The site on this target, the dihydrolipoyllysine-residue acetyltransferase component of an archaeal pyruvate dehydrogenase complex, poses a problem of mixed chemistry. Nonpolar side chains lie beside charged ones and beside the backbone of a helix running into a loop, so a binder must cover greasy surface without leaving polar groups buried and unpaired.

Target sequence: MVRTVKISGVRKGIADRLAFSMRTSIPVTLMTTFQADNLFNAYRQMKSVAGDMAPSITSILVHICSQVLRKWDEFNAIIEGDEIKIMDEVNIAVAVDTPRGLFAPVIRNADRLKLAEIELALRSLTEKAVTGKITYGELSGHTFTITNLGSEGVTYFTPVINPPAISILGVGTIQKSGEGMIGHLSLVFDHRAVDGAPAARFLAEIRKAVESFTQPAF

Starting 88-residue minibinder: RRRRRRRRSAASRSTQRRYKRLLRSLLRNYRDNGGFRNPDPDTQEIFFSILMALVNQFEDPEERARYRKAVRKAYASGDYESLLREFE

The predicted pose of the binder on its target:
């Protein structure tokens, strides 16, 4: 007997959004490694100070990307109709897996938040998503998306662009490599909005920022 | 007076109790790791930022202002013991 599960409710919303993205965009993926020693040391130092309240690796990457996007504004953009809109606000959606499904709550003006504020926003939005209290407004208005599957052991993957934004950053696992630590990044961009060489330079700037990360001024 | 004020006050008190517990836990963890006695400047910056971010979640503006001042005073003076007592 075949077991049937209907695509309905939240699952249908996710399916329709992802199908729309794949139907309308021209996704291209770039993948790179990064030296993760500085990032991991900074994370451990914050963990020793703040315990359970320490900013997560995801929050650190939101912070880093928000600063890079201020300087690389062509990647802080959305597509609406025949227009590419380069946005003033840096609003970063973060993919969150919940028992109810996949949500991508939006951290607004992430470039204006301190790292600790990003962590608290992410915790609040995650709790709302898990408990069914997340609002439509908290799921919209993003200009960029980060999705982290590193805790699941994934290195590289090809995340689906979260419309109407033009790119999404996949964060993979951080693992030992020789005497150091190495991390993995996968940038998917919509080739309708940006070309490969600029996208490669943008990803390199993220990589360099992660590799040189020291604790930001709080 | 305002009916909505009482409802927001109840939700505000619940939220503030949660953040006060988190602040207390943070301060105890910092003390237990020797942060009160030998504050490293970089560590102190991280700790200050996290404390301020939590206090800024307080919806009661008078308590928010009071605790913001207390956190800044602790950061400037290094006297986190006095700050911890406010949560015990």
């Amino acid at each position: 007997m075949v077991r049937t599960v209907k695509i309905s409710g939240v699952r249908k919303g996710i399916a329709d959004r992802l199908a729309f993205s794949m139907r309308t965009s021209i996704p291209v993926t770039l993948m790179t490694t990064f030296q993760a020693d500085n990032l991991f040391n900074a994370y451990r130092q914050m963990k020793s100070v703040a315990g359970d309240m320490a900013p997560s690796i995801t929050s650190i990457l939101v912070h880093i990307c928000s600063q890079v996007l201020r300087k690389w504004d062509e990647f802080n953009a959305i597509i609406e109709g025949d227009e590419i809109k380069i946005m003033d606000e840096v609003n970063i959606a973060v993919a969150v897996d919940t028992p109810r499904g996949l949500f991508a709550p939006v951290i607004r003006n992430a470039d204006r938040l301190k790292l600790a504020e990003i962590e608290l926003a992410l915790r609040s939005l995650t709790e709302k998503a898990v408990t069914g209290k997340i609002t439509y407004g908290e799921l919209s208005g993003h200009t960029f998306t980060i999705t982290n599957l590193g805790s699941e052991g994934v290195t590289y993957f090809t995340p689906v662009i979260n419309p109407p934004a033009i790119s999404i950053l996949g964060v993979g696992t951080i693992q030992k490599s020789g005497e150091g630590m190495i991390g993995h990044l996968s940038l998917v961009f919509d080739h309708r909005a940006v070309d490969g060489a600029p996208a490669a330079r943008f990803l390199a700037e993220i990589r360099k920022a992660v590799e040189s990360f020291t604790q930001p001024a709080f | 007076r305002r009916r909505r004020r009482r409802r927001r006050s109840a939700a505000s008190r619940s939220t503030q109790r949660r953040y006060k517990r988190l602040l207390r836990s943070l301060l105890r963890n910092y003390r237990d790791n020797g942060g009160f006695r030998n504050p490293d400047p970089d560590t102190q910056e991280i700790f200050f930022s996290i404390l301020m971010a939590l206090v800024n979640q307080f919806e009661d503006p008078e308590e928010r202002a009071r605790y913001r001042k207390a956190v800044r005073k602790a950061y400037a003076s290094g006297d986190y013991e006095s700050l911890l007592r406010e949560f015990e």

All structures and effects on binding described here come from computation, and none has been measured. Each mutant is built on the reference, the best design so far, which is initially the starting sequence. Mutations are always in the binder, and target residues are identified as such.

The mutant N29→S, I46→V, F47→H, N56→Y is a far poorer predicted binder. In the reference, N29 hydrogen-bonds to the backbone of target S48 and V49, I46 nestles among target Q45, M46, Q215 and F218, and F47 meets target V49. The mutant cannot be placed reliably, so no single loss can be blamed.

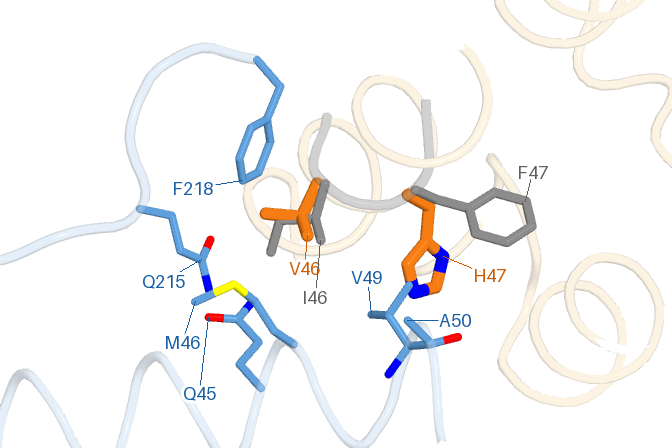
I46→V and F47→H are laid onto the reference pose near target M46, V49 and F218, with old side chains gray, new ones orange and target residues blue. Throughout, dashed lines are the polar contacts of just the one model drawn; the text counts only contacts that most of the models share.

Combining N29→S, I50→F, A53→I and L54→M is strongly disfavored by the calculation. A53 normally sits against target A116, and L54 against target M53 and L120. Larger residues at binder positions 50 and 53 may crowd this face of helix 2, but no dependable structure emerges to confirm it.

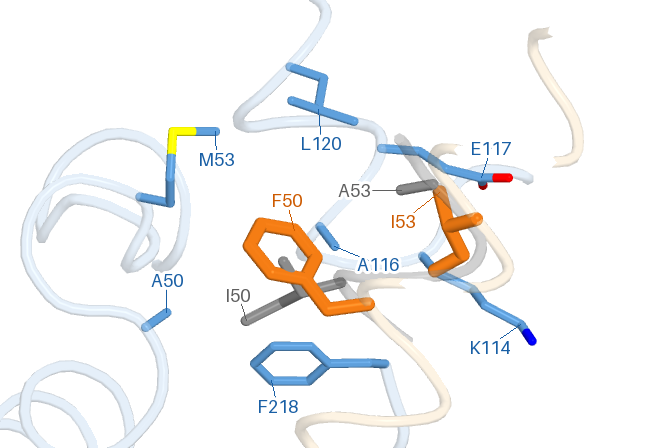
A53→I and I50→F appear with target A50, M53, A116 and L120.

With E45→F, I46→V, I50→V and A53→G, the design underperforms badly in silico. Its binding mode becomes uncertain. Trimming I46, I50 and A53 together plausibly leaves too little surface against target M46, A50 and A116, and glycine may also loosen the helix.

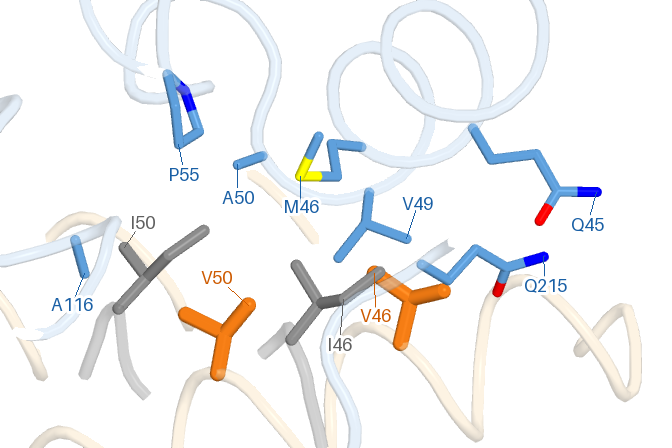
I46→V and I50→V are shown near target M46, V49, A50 and A116.

L22→N gives a far better predicted binder. On helix 1, asparagine lies against target M53 just as leucine does, while N29 gains contact with target A50 and F47 eases away from target V49. A small amide may suit the edge of this loop better than leucine, although no new hydrogen bond accounts for the gain. This mutant becomes the reference.

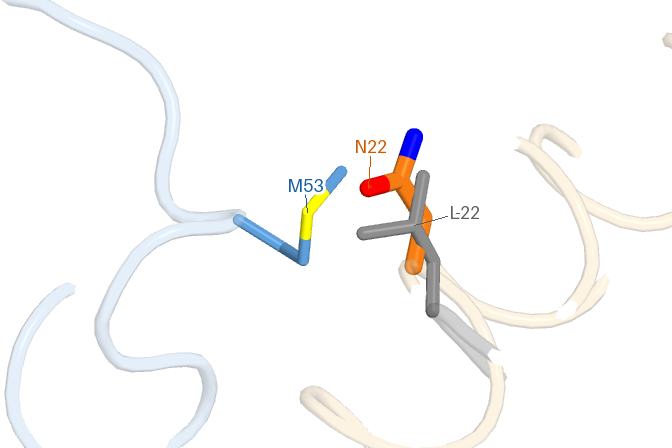
L22→N is drawn beside target M53.

The set L26→F, D42→Y, I46→W, I50→W is predicted to destabilize the complex severely. In the reference, L26 rests on target A50, I46 is closely surrounded, and D42 and I50 only graze the target. The aromatic rings probably need more room than is available, though the lack of a credible pose leaves this open.

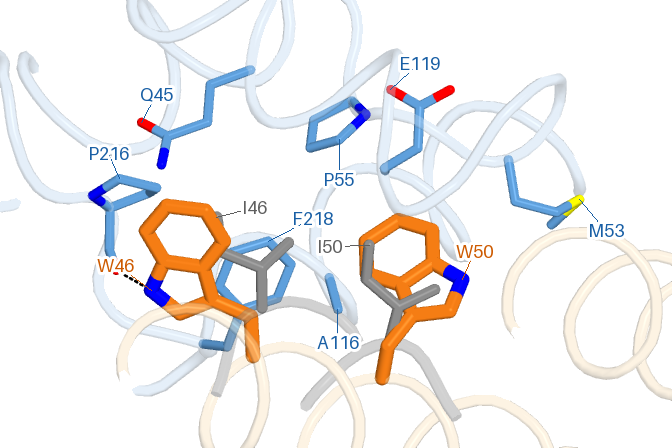
I46→W and I50→W appear among target Q45, M53, P55, A116 and F218.

L26→A alone is heavily disfavored by the calculation. Position 26 trades target A50 for target M53, while F47 and I50 settle against target V49 and A50, respectively. In this background, the rearrangement apparently fails to make up for the missing leucine.

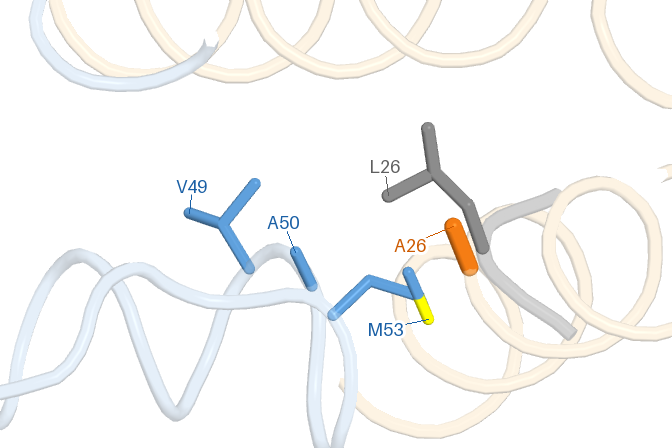
L26→A is shown with target V49, A50 and M53.

The mutant N22→Q, N33→K, S49→G, L83→V underperforms in silico. Q22 still meets target M53, and K33 keeps the hydrogen bond to the backbone of target S48. G49 largely gives up target F218, which I50 picks up, and N29 loses target A50. The longer amide at 22 may disturb the fit along the loop, but its effect is not isolated.

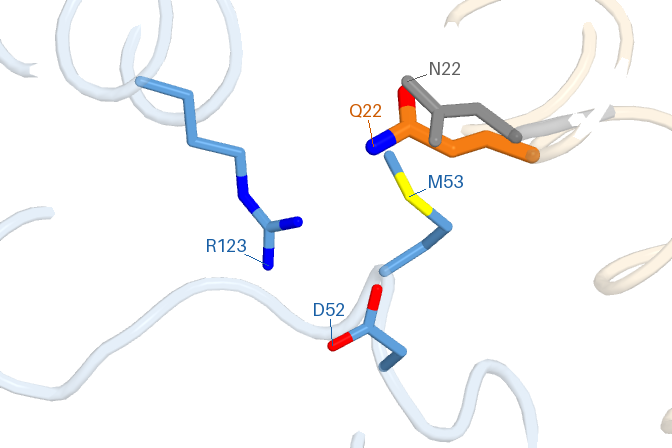
N22→Q is drawn near target D52, M53 and R123.

R37→D, D42→V and S49→G together leave predicted binding about the same. Position 37 stays off the interface, and position 42 only brushes target Q45 and Q215 with either side chain. I50 again reaches target F218 as G49 recedes, perhaps compensating. The reference is retained.

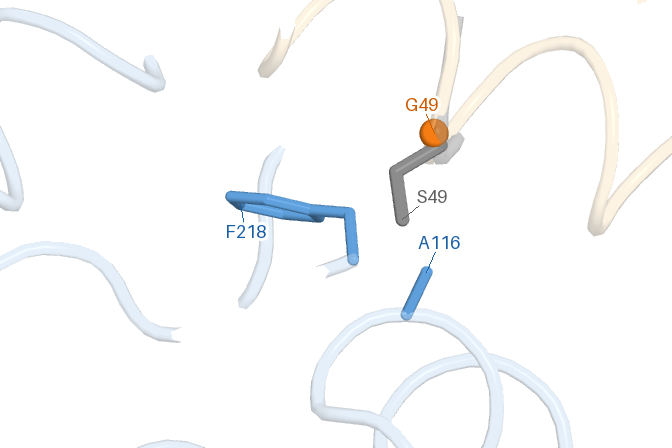
S49→G appears with target A116 and F218.

The combination R18→K, N33→K, F47→L is predicted to stabilize the complex. K18 preserves the salt bridge to target E127, and K33 loses the hydrogen bond to target S48. L47 sits firmly against target V49, which phenylalanine only skims in the reference. A better aliphatic fit is a plausible cause, though the contributions cannot be separated, and all three mutations are carried forward.

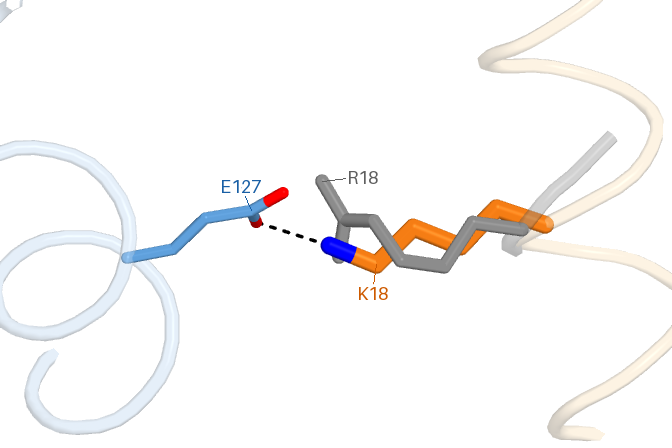
R18→K is shown opposite target E127.

Introducing N22→V, L54→W and Q57→L yields a much poorer predicted binder. The new residues keep their predecessors' partners, target M53 and L120, but N29 loses target A50, even as K33 bonds to the backbone of target S48. Added hydrophobicity seems insufficient here, possibly because tryptophan is too bulky or the amide at 22 is missed.

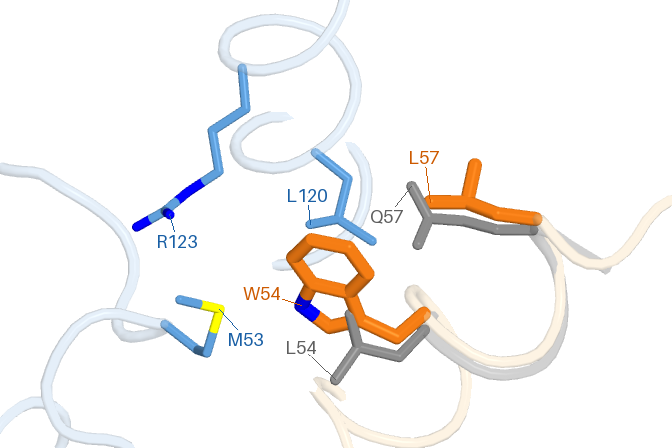
L54→W and Q57→L are drawn with target M53, L120 and R123.

L47→R is predicted to destabilize the complex greatly. Leucine covers target V49, whereas the arginine mutant has no well-defined placement. The likely reason is the cost of forcing a long, charged side chain against a nonpolar one.

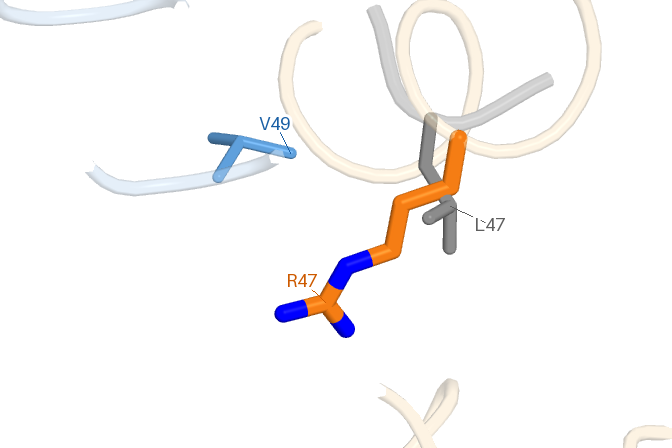
L47→R appears beside target V49.

The mutant L26→A, T43→N, E45→Q, L54→I is favored by the calculation. N43 adds a hydrogen bond to target Q45 while staying against target V49, binder Q45 closes on target F218, and I54 retains target M53 and L120. A26 keeps target M53 but cedes target A50 to I50, and Y30 gains a backbone-to-backbone hydrogen bond with target V49. Since L26→A alone is harmful in an earlier reference, its effect appears to depend on its neighbors. All four mutations enter the reference.

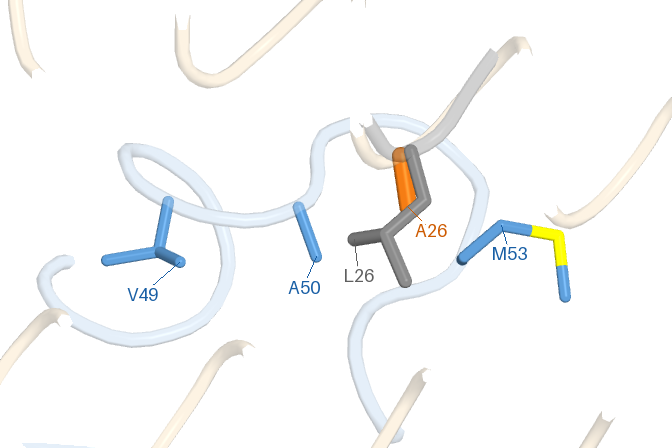
L26→A is viewed against target V49, A50 and M53.

F48→G, M52→D and R72→A make no appreciable difference in silico. None of the original residues holds a steady target contact. D52 and Y75 now reach target F218, and binder Q45 meets target A217, but these additions bring no net benefit and the mutations are not kept.

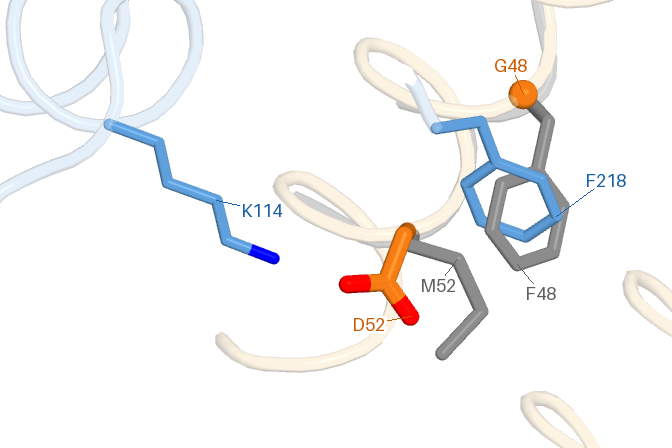
M52→D and F48→G are shown near target K114 and F218.

With N43→D, I46→T, A53→Q and I54→V, the design is a far poorer predicted binder. The mutations alter the hydrogen-bond partner of target Q45, put polar groups where the reference meets target M46 and A116, and shorten the side chain facing target L120. Any of these could matter, and the modelled pose is too uncertain to decide.

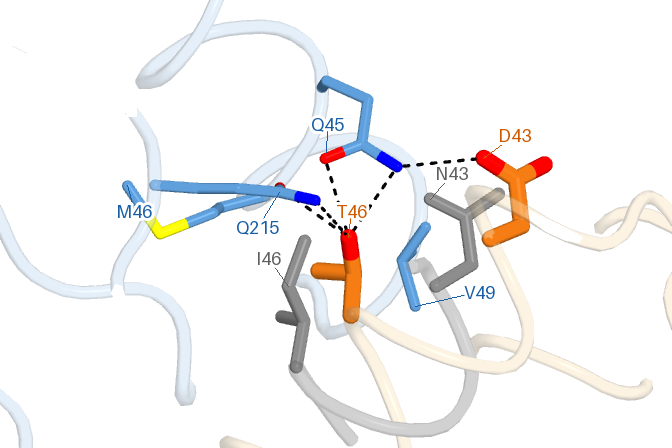
I46→T and N43→D are drawn among target Q45, M46, V49 and Q215.

I54→K underperforms by a wide margin in silico. Lysine still spans target M53 and L120, but its positive charge approaches target R123, and A53 loses target E117. Repulsion from the arginine, together with a charge on a nonpolar patch, probably explains the penalty.

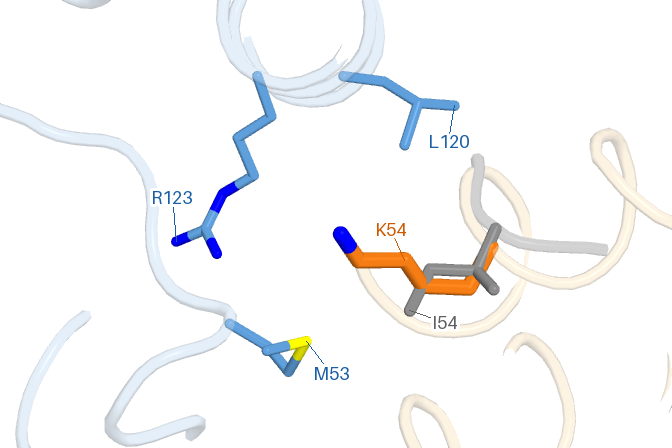
I54→K appears with target M53, L120 and R123.

The set A26→V, K33→F, I46→V, L47→V is neither favored nor disfavored by the calculation. V26 stays on target M53, and F33 now lies across target S48 and V49. Meanwhile, V46 retains only target M46, and V47 scarcely reaches target V49. Gains on helix 1 may offset losses on helix 2, and the reference stands.

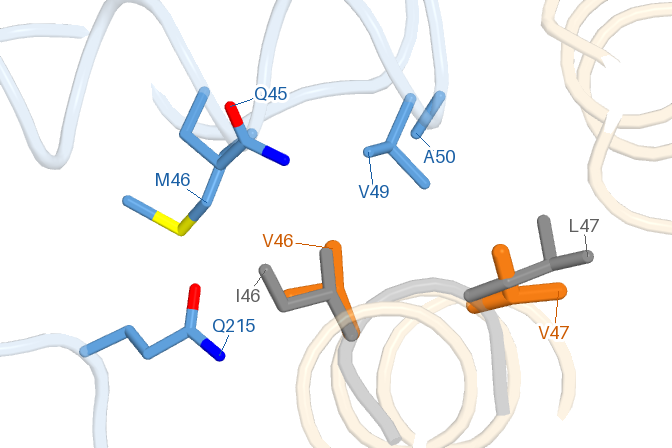
I46→V and L47→V are shown near target Q45, M46, V49 and Q215.

M52→D alone performs on a par with the reference in silico and is not adopted. Neither side chain engages the target steadily, which presumably explains why the charge is tolerated.

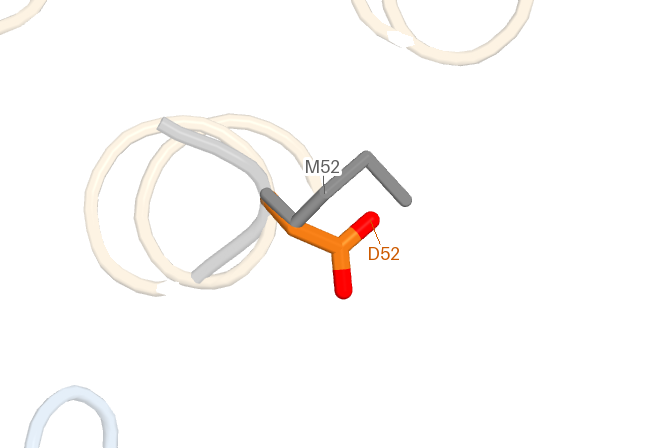
M52→D is shown with no target residue close enough to draw.

F48→G alone is an equivalent predicted binder and is also set aside. Glycine lightly touches target F218, and M52, V71 and Y75 gather against that ring. It may be occupying space vacated by the binder's phenylalanine, with no net gain.

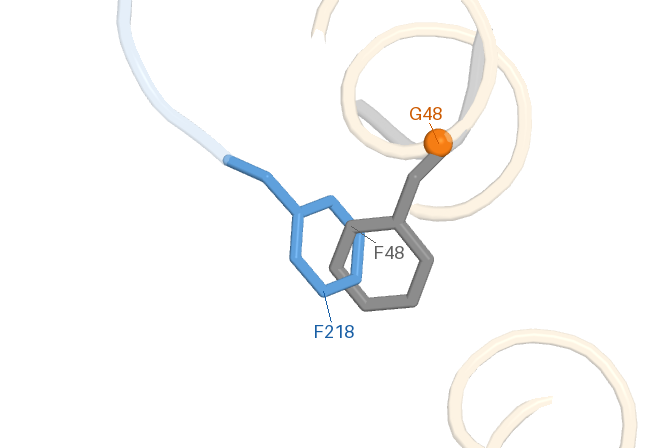
F48→G is drawn beside target F218.

The best design overall carries R18→K, L22→N, L26→A, N33→K, T43→N, E45→Q, F47→L and L54→I. It is a far better predicted binder than the start, and its interface is modelled with confidence.

Final sequence: RRRRRRRRSAASRSTQRKYKRNLRSALRNYRDKGGFRNPDPDNQQILFSILMAIVNQFEDPEERARYRKAVRKAYASGDYESLLREFE

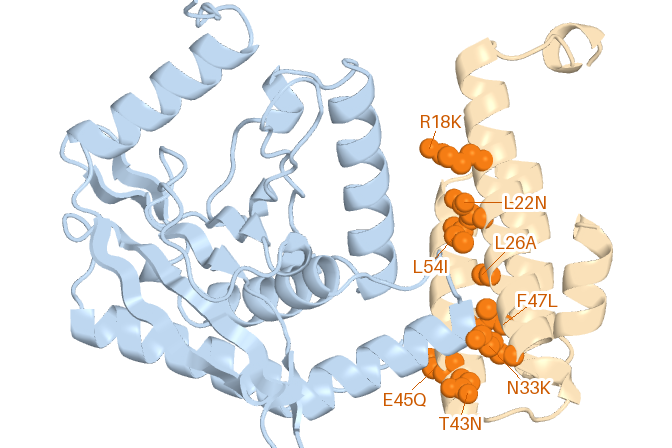
The whole final complex shows the target in pale blue and the binder in pale orange, with side chains that differ from the start as orange spheres.

For this target, the predictions favor a center of medium-sized aliphatic side chains bordered by polar ones. On helix 2, I46 and L47 cover target M46 and V49, I50 meets target A50, the small A53 fits against target A116, and I54 bridges target M53 and L120. At the border, they favor asparagine at 22 beside target M53, the only gain traced to a single mutation. The preferred design also has N29 and Y30 hydrogen-bonding to the target backbone around V49, N43 bonding to target Q45, and a cation at 18 facing target E127.

The calculations argue most directly against positive charge at binder positions 47 and 54. Less directly, they disfavor loading the center with aromatics, or combining several shortened or polar residues there. The size preferred at 26 appears to depend on its surroundings, while 48 and 52 tolerate change, and extra contact with target F218 offers no predicted advantage by itself.